An arginine sits on a helix of the target, flanked by acidic and aromatic residues, with a short loop and a strand nearby. The target is a NIPSNAP family containing protein from Streptomyces, possibly a single domain of it, and the binder is a 116-residue nanobody. Every structure and binding effect here is predicted by computer, and none is measured in a lab.

Target sequence: MITCVVEYVIDPVKIEAFERFGSRWMELVDRHGGQHHGYFLPSEGASDRALALFSFPSLAAYEEYRTLFGSDPDFIDADRIRDESGCVLRYERTFMRPLLPESS

Starting nanobody: EVQLVESGGGLVQAGGSLRLSCAASGSIDDDYDMGWYRQAPGKQRVVVASIFFSGRINYSNSVKGRFTISRDNAKNTVYLQMNSLKPEDTAVYYCWLVDYFDRAYWGQGTQVTVSS

Predicted complex (target, then binder):
């Protein structure tokens, strides 16, 4: 299992658009073989930083999932939210090995 | 905005070779995926070969060992060397790109026809 950690720099005045974008992507990741761990939004401190985490069984599975971005209309619509609003100024992706608590 | 321009398609006899090229122009960030899809008449568009931002390459089972994908990062160009062509390889071949922001772009397609 591999986890993608996404560190965003966002436009704070466009936080509502970023929330809609994140909500759509959480659904799409879960629908297409991933497990989204959530978006983490500014509360106290910096107003322009957000974090998202999601996992796939492997990097290869994640790469196959990305082939849907140009052909699946739900991904195209989600991209439109981000692109039309300009809510994301930049982001970085880091792929990490998860160490997660087990369910009891 | 990214534009994709394909070239290299055409008519070739079975057992022959073709090399497709796809040049990306416009505002392209450092990390992107590129590759090729094809669509045969009456069928859905399917992946042929991909080269990911990680450098990992993937081929569909139907083309492994016959097709080779490569990328020239200085020219933002991807190539598909198609060898040992078969009539079942006849299709419109589409270049695609997914940029760093997960935006996807498609070329207009180039016809490849393999005759006996």
């Amino acid at each position: 299992m591999i986890t993608c950690v996404v560190e965003y720099v966002i436009d704070p005045v466009k936080i509502e658009a970023f929330e809609r974008f994140g909500s759509r992507w959480m659904e799409l990741v879960d629908r297409h073989g991933g497990q989204h761990h959530g978006y983490f939004l500014p509360s106290e401190g910096a107003s322009d930083r957000a974090l998202a985490l999601f996992s796939f069984p492997s990097l290869a599975a994640y790469e196959e999932y990305r082939t849907l971005f140009g052909s699946d209309p739900d991904f195209i619509d989600a991209d439109r939210i981000r692109d039309e609003s300009g809510c994301v100024l930049r982001y970085e992706r880091t792929f990490m090995r998860p160490l997660l608590p087990e369910s009891s | 905005e990214v534009q994709l321009v394909e070239s290299g398609g055409g008519l070739v006899q079975a057992g022959g070779s073709l090399r497709l090229s796809c040049a990306a122009s416009g505002s392209i960030d450092d990390d992107y995926d590129m590759g090729w899809y094809r669509q045969a008449p009456g069928k859905q568009r399917v992946v042929v070969a991909s080269i990911f931002f990680s450098g990992r390459i993937n081929y569909s089972n139907s083309v492994k060992g016959r097709f080779t994908i490569s990328r020239d990062n200085a020219k933002n160009t991807v190539y598909l060397q198609m060898n040992s062509l078969k009539p079942e390889d006849t299709a419109v071949y589409y270049c695609w790109l997914v940029d760093y922001f997960d935006r996807a772009y498609w070329g207009q397609g180039t016809q490849v026809t393999v005759s006996s």

The arginine is target R66. Numbering runs sequentially along each chain, without an antibody scheme. All mutations are in the nanobody, and each variant is built on and compared with the incumbent, the best design so far.

## D102Y in CDR3

The starting nanobody has no reliable docking position, so D102 has no known partners when D102Y swaps it for an aromatic ring. Predicted binding is weaker. The variant also lacks a dependable pose, leaving no contacts to explain why.

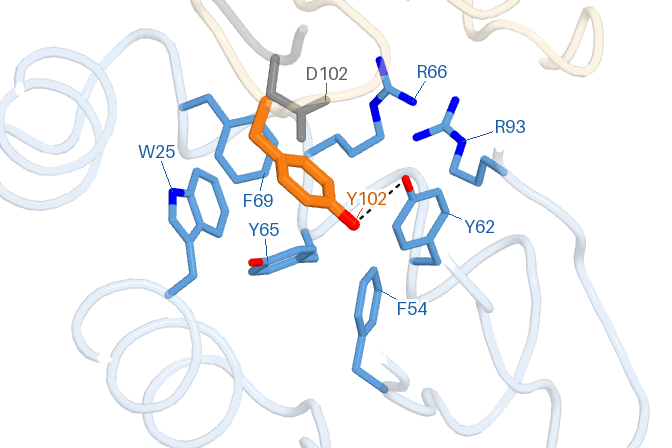
D102Y near target Y62, R66, F69 and R93, with the old side chain gray, the new one orange and target residues blue. The close-ups each come from a single predicted structure, whose polar contacts are dashed; a bond that most other predictions lack is treated as absent in the text.

## F52R in CDR2

F52R replaces a phenylalanine, also without established contacts, with a flexible, positive side chain. The result is weaker predicted binding. Docking stays uncertain, and the cause is unclear.

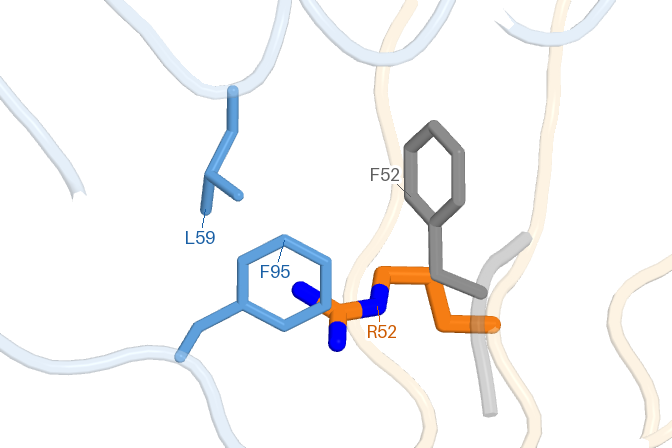
F52R with target L59 and F95, the old binder laid onto the new pose.

## A104K in CDR3

A104K puts a long lysine in place of an alanine whose partners are unknown. Binding is predicted to weaken, again with no trustworthy structure to interpret. The starting design remains the incumbent.

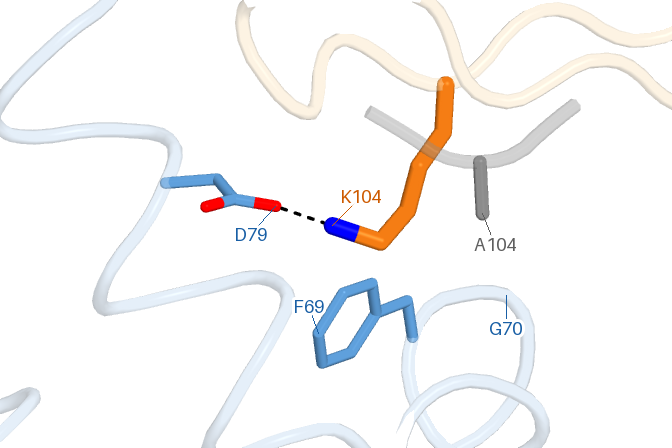
A104K beside target F69, G70 and D79.

## N58S in CDR2

N58S shortens a polar side chain that has no assignable contacts. Predicted binding is stronger, and this variant becomes the incumbent. A credible pose appears, with S58 hydrogen-bonding to E64 on the target helix. The short hydroxyl may suit that carboxylate better than the longer amide does.

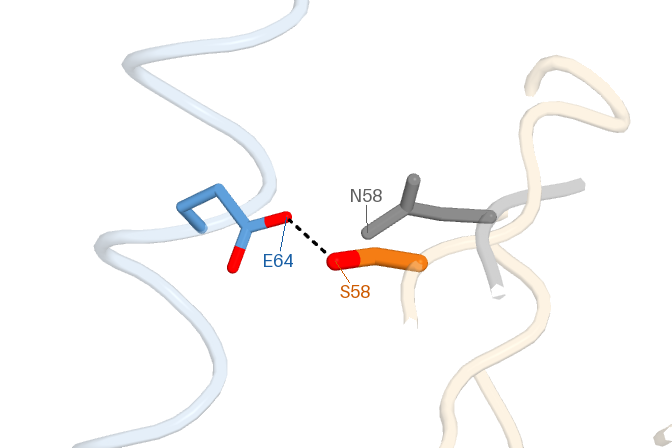
N58S next to target E64.

## R103Y in CDR3

R103Y removes an arginine with mixed surroundings: it forms a salt bridge with target D83 but lies near the like charge of target R82. Predicted binding is much weaker, and the pose becomes unreliable. A large, mostly nonpolar ring may be a poor match for this charged patch.

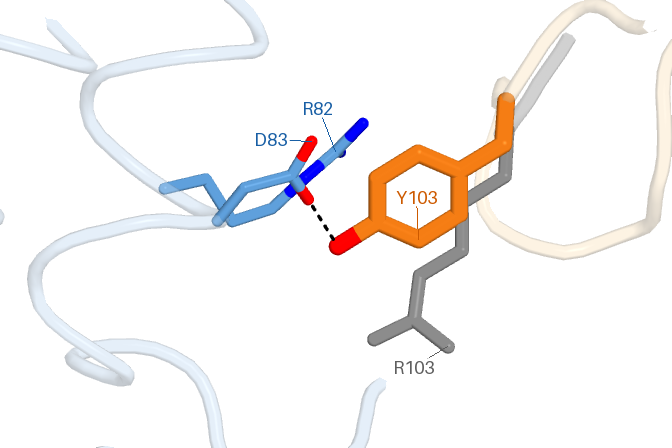
R103Y with target R82 and D83.

## F101I/A104R in CDR3

This variant makes two mutations, F101I/A104R. F101 rests against target Y91 and hydrogen-bonds to it through the backbone, while A104 lies against target F69. Together they give far weaker predicted binding and no settled pose. Losing the aromatic pairing or crowding F69 could each be responsible.

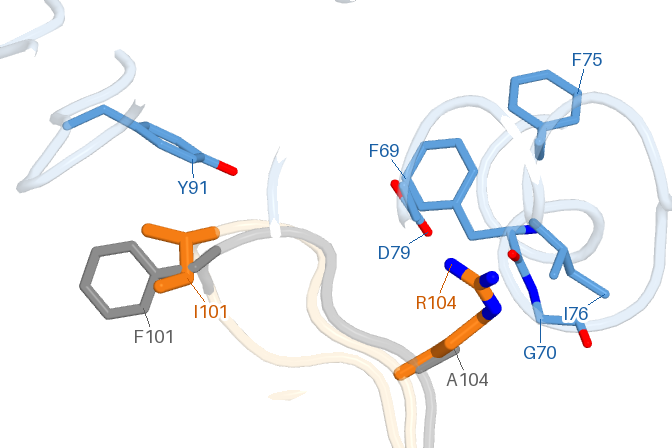
F101I/A104R laid onto the earlier design's pose, near target F69, G70, D79 and Y91.

## F52W/D102Q in CDR2 and CDR3

F52W/D102Q enlarges one side chain and neutralizes another. F52 covers target E63, E64 and T67. D102 forms salt bridges with target R66 and R93, touches F69 and hydrogen-bonds to Y91. Binding is predicted to be much weaker, and the variant no longer docks convincingly. Tryptophan may be too large against the helix, or glutamine may fit poorly; the pair cannot tell us which.

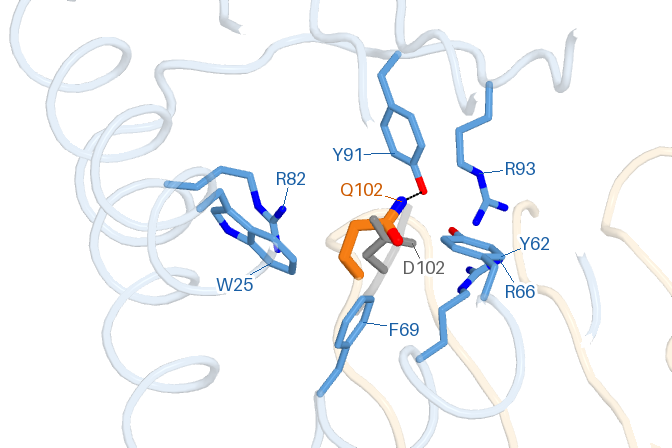
D102Q among target Y62, R66, F69, Y91 and R93.

## V98A/Y100V in CDR3

V98A/Y100V trims two side chains. V98 nestles against target R66 and F69, and Y100 lies along the target strand, touching E92 and R93 and making backbone hydrogen bonds with Y91 and R93. Predicted binding weakens sharply, leaving the pose uncertain. Both mutations remove packing surface, which plausibly loosens the loop's hold.

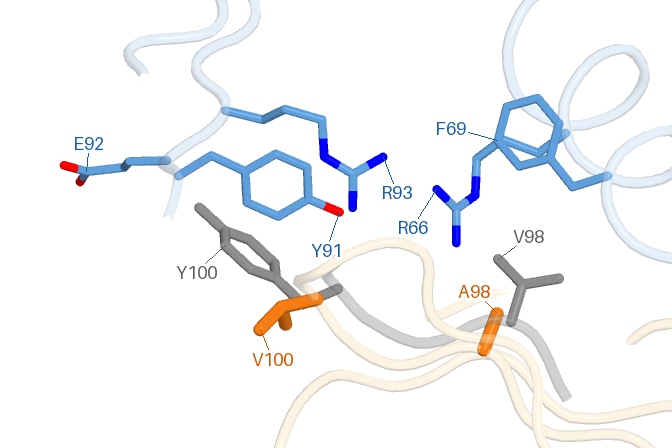
V98A/Y100V with target R66, F69, Y91, E92 and R93.

## D33E/R56I in CDR1 and CDR2

D33E/R56I alters two charged residues. D33 pairs with target R66. R56 forms salt bridges with target E63 and E64, leans on A60 and E64, and hydrogen-bonds to the A60 backbone. The outcome is far weaker predicted binding, without a dependable pose. Isoleucine cannot supply arginine's polar contacts, though the longer acid at 33 may also matter.

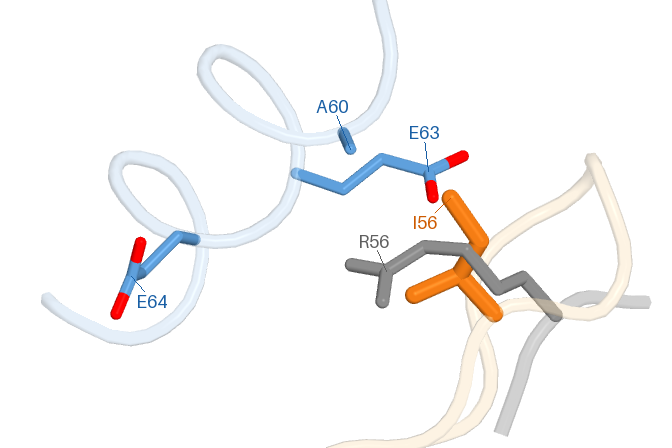
R56I facing target A60, E63 and E64.

## R103M in CDR3

R103M keeps a long, flexible side chain but drops the charge that sits between target R82 and D83. Predicted binding is much weaker, and no clear pose survives. As with tyrosine, a largely nonpolar replacement seems ill suited to these neighbors.

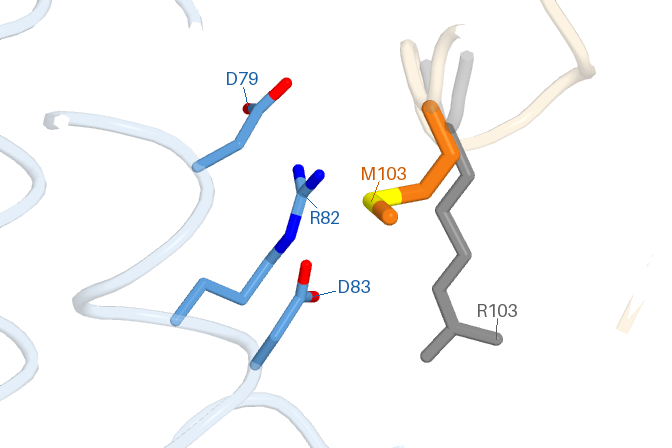
R103M near target D79, R82 and D83.

## F53I in CDR2

F53I replaces a ring that contacts target Y62, E63 and F95 with a smaller, branched side chain. Predicted binding is stronger, so F53I joins N58S in the incumbent.

I53 itself makes no consistent contact. Elsewhere, nanobody Y37 and R45 gain hydrogen bonds to the target G70 backbone and Y37 settles against G70, while nanobody W106 loses its hydrogen bond there. Removing the ring may let the framework seat better on the target loop.

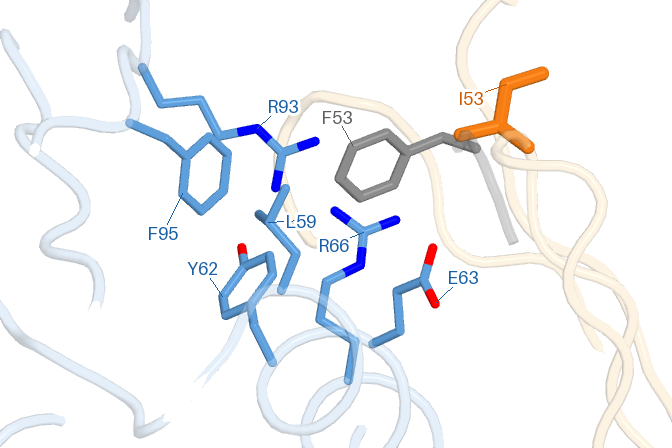
F53I with target Y62, E63, R66 and F95.

## S50N/D102S in CDR2 and CDR3

In S50N/D102S, the first mutation enlarges a serine that only grazes target T67. The second removes an aspartate that pairs with target R66 and R93, hydrogen-bonds to Y62 and Y91, and touches F69. Binding is predicted to be far weaker.

N50 still just brushes T67. S102 holds on to F69 and Y91 but loses the salt bridges and the Y62 bond. Nanobody Y37 also lets go of target G70 and S71, while W106 regains its bond to G70. That framework shift may contribute, but neither mutation can be blamed alone.

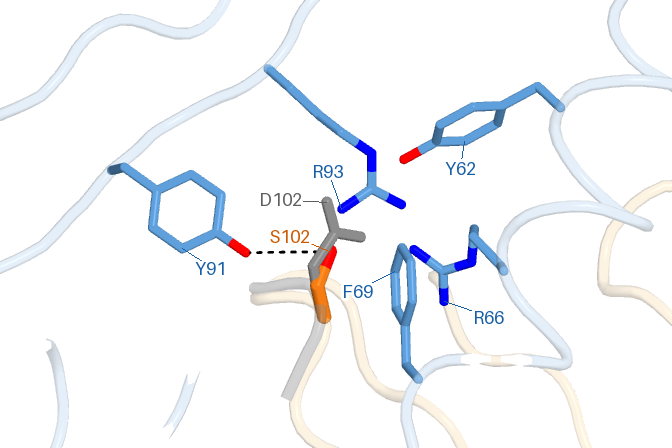
D102S beside target Y62, R66, F69, Y91 and R93.

## I53N/D102S in CDR2 and CDR3

I53N/D102S combines the same serine with a polar replacement for I53, which has no lasting target contact. D102 again starts out paired with target R66 and R93 and in contact with Y62, F69 and Y91. Predicted binding comes out stronger, and both mutations enter the incumbent.

N53 has no regular partner either. S102 hydrogen-bonds to target R66 and touches F69, and nanobody D31 gains a salt bridge with target R93, perhaps compensating for the lost aspartate. Neither mutation earns the credit alone, and D102S evidently fares differently depending on its companion.

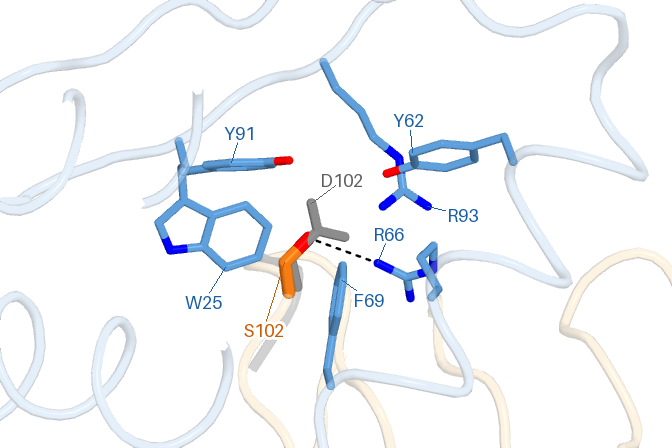
D102S surrounded by target W25, Y62, R66, F69, Y91 and R93.

## A104W in CDR3

A104W puts the largest side chain where a methyl group meets target F69. Predicted binding is far weaker, and the docking turns unreliable. Every larger residue tried here, lysine and arginine included, appears in a losing variant, which suggests little spare room.

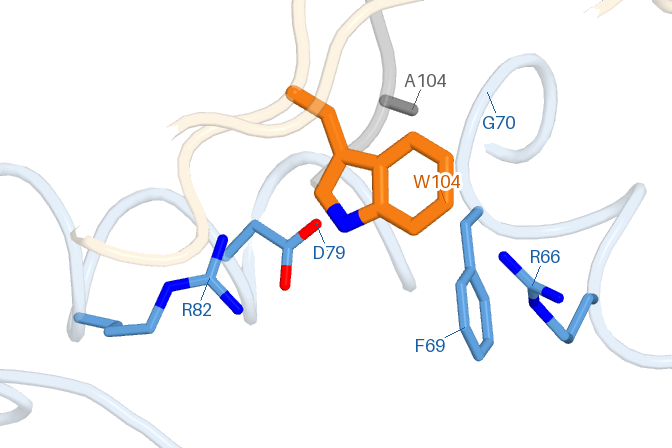
A104W near target R66, F69, G70, D79 and R82.

## R103H in CDR3

R103H offers a compact, polar ring in place of the arginine that pairs with target D83 and sits close to R82. Predicted binding is essentially unchanged, and the incumbent stays. H103 gives up the salt bridge and rests against R82. New packing and less repulsion may offset the loss, so the bridge looks dispensable in this background.

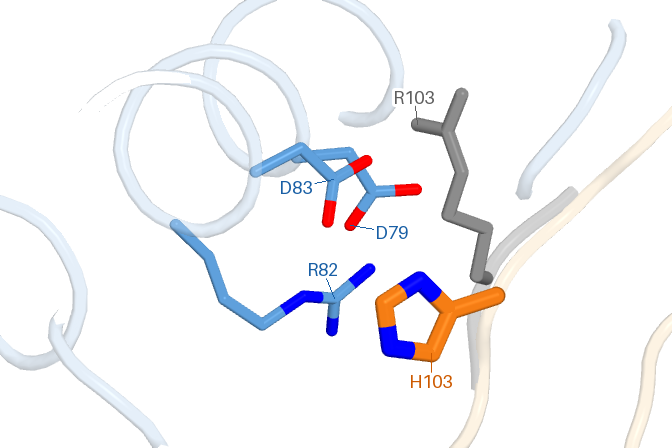
R103H with target D79, R82 and D83.

## R56K/Y100F in CDR2 and CDR3

R56K/Y100F makes two conservative swaps. R56 pairs with target E63 and E64, touches A60 and hydrogen-bonds to its backbone. Y100 lies across target Y91, E92 and R93 and hydrogen-bonds with the R93 backbone. Predicted binding is much weaker, with no reliable pose. Charge and aromaticity are both retained, so arginine's branched tip, tyrosine's hydroxyl or both probably matter.

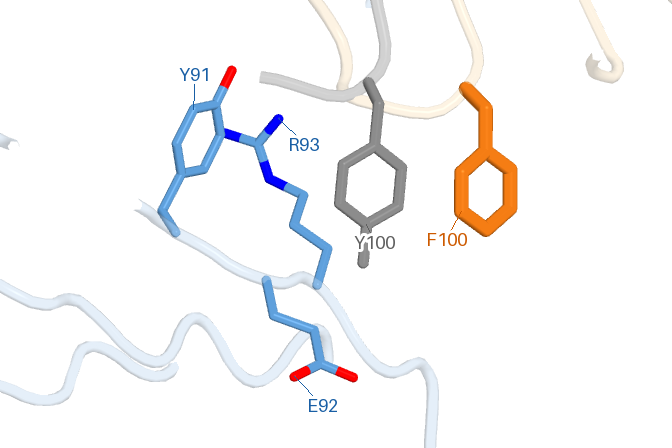
Y100F along target Y91, E92 and R93.

## What the target wants

The best design overall is the I53N/D102S variant, which differs from the start by F53N/N58S/D102S. Its predicted binding is far stronger than the start's, and its modelled interface is moderately confident.

Final nanobody: EVQLVESGGGLVQAGGSLRLSCAASGSIDDDYDMGWYRQAPGKQRVVVASIFNSGRISYSNSVKGRFTISRDNAKNTVYLQMNSLKPEDTAVYYCWLVDYFSRAYWGQGTQVTVSS

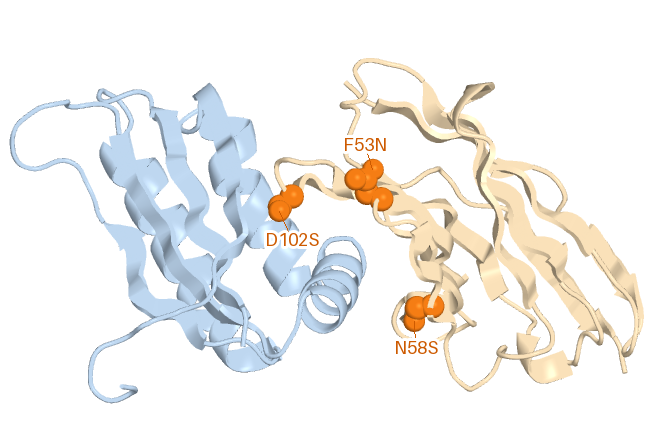
The final complex, with the target pale blue, the binder pale orange and the side chains that differ from the start as orange spheres.

The predictions favor acidic and polar partners for the target's arginines: nanobody D33 and S102 meet R66, as do the backbones of V98 and D99, while D31 meets R93. At target E63 and E64, they favor the nanobody's R56, short hydroxyls at 54 and 58, and F52 lying against the helix.

In CDR3, they favor keeping aromatic Y100 and F101 on the target strand, with compact V98 and A104 against target F69. These preferences, like those at 52 and 56, rest mostly on paired mutations. Nanobody position 103 accepts arginine or histidine beside target R82 and D83, and position 53 needs no direct contact. Framework Y37, R45 and W106, never mutated here, hold the target loop around G70.

The predictions argue against bulk at 104, tyrosine or methionine at 103, phenylalanine at 53, and changing R56 and Y100 together, even conservatively.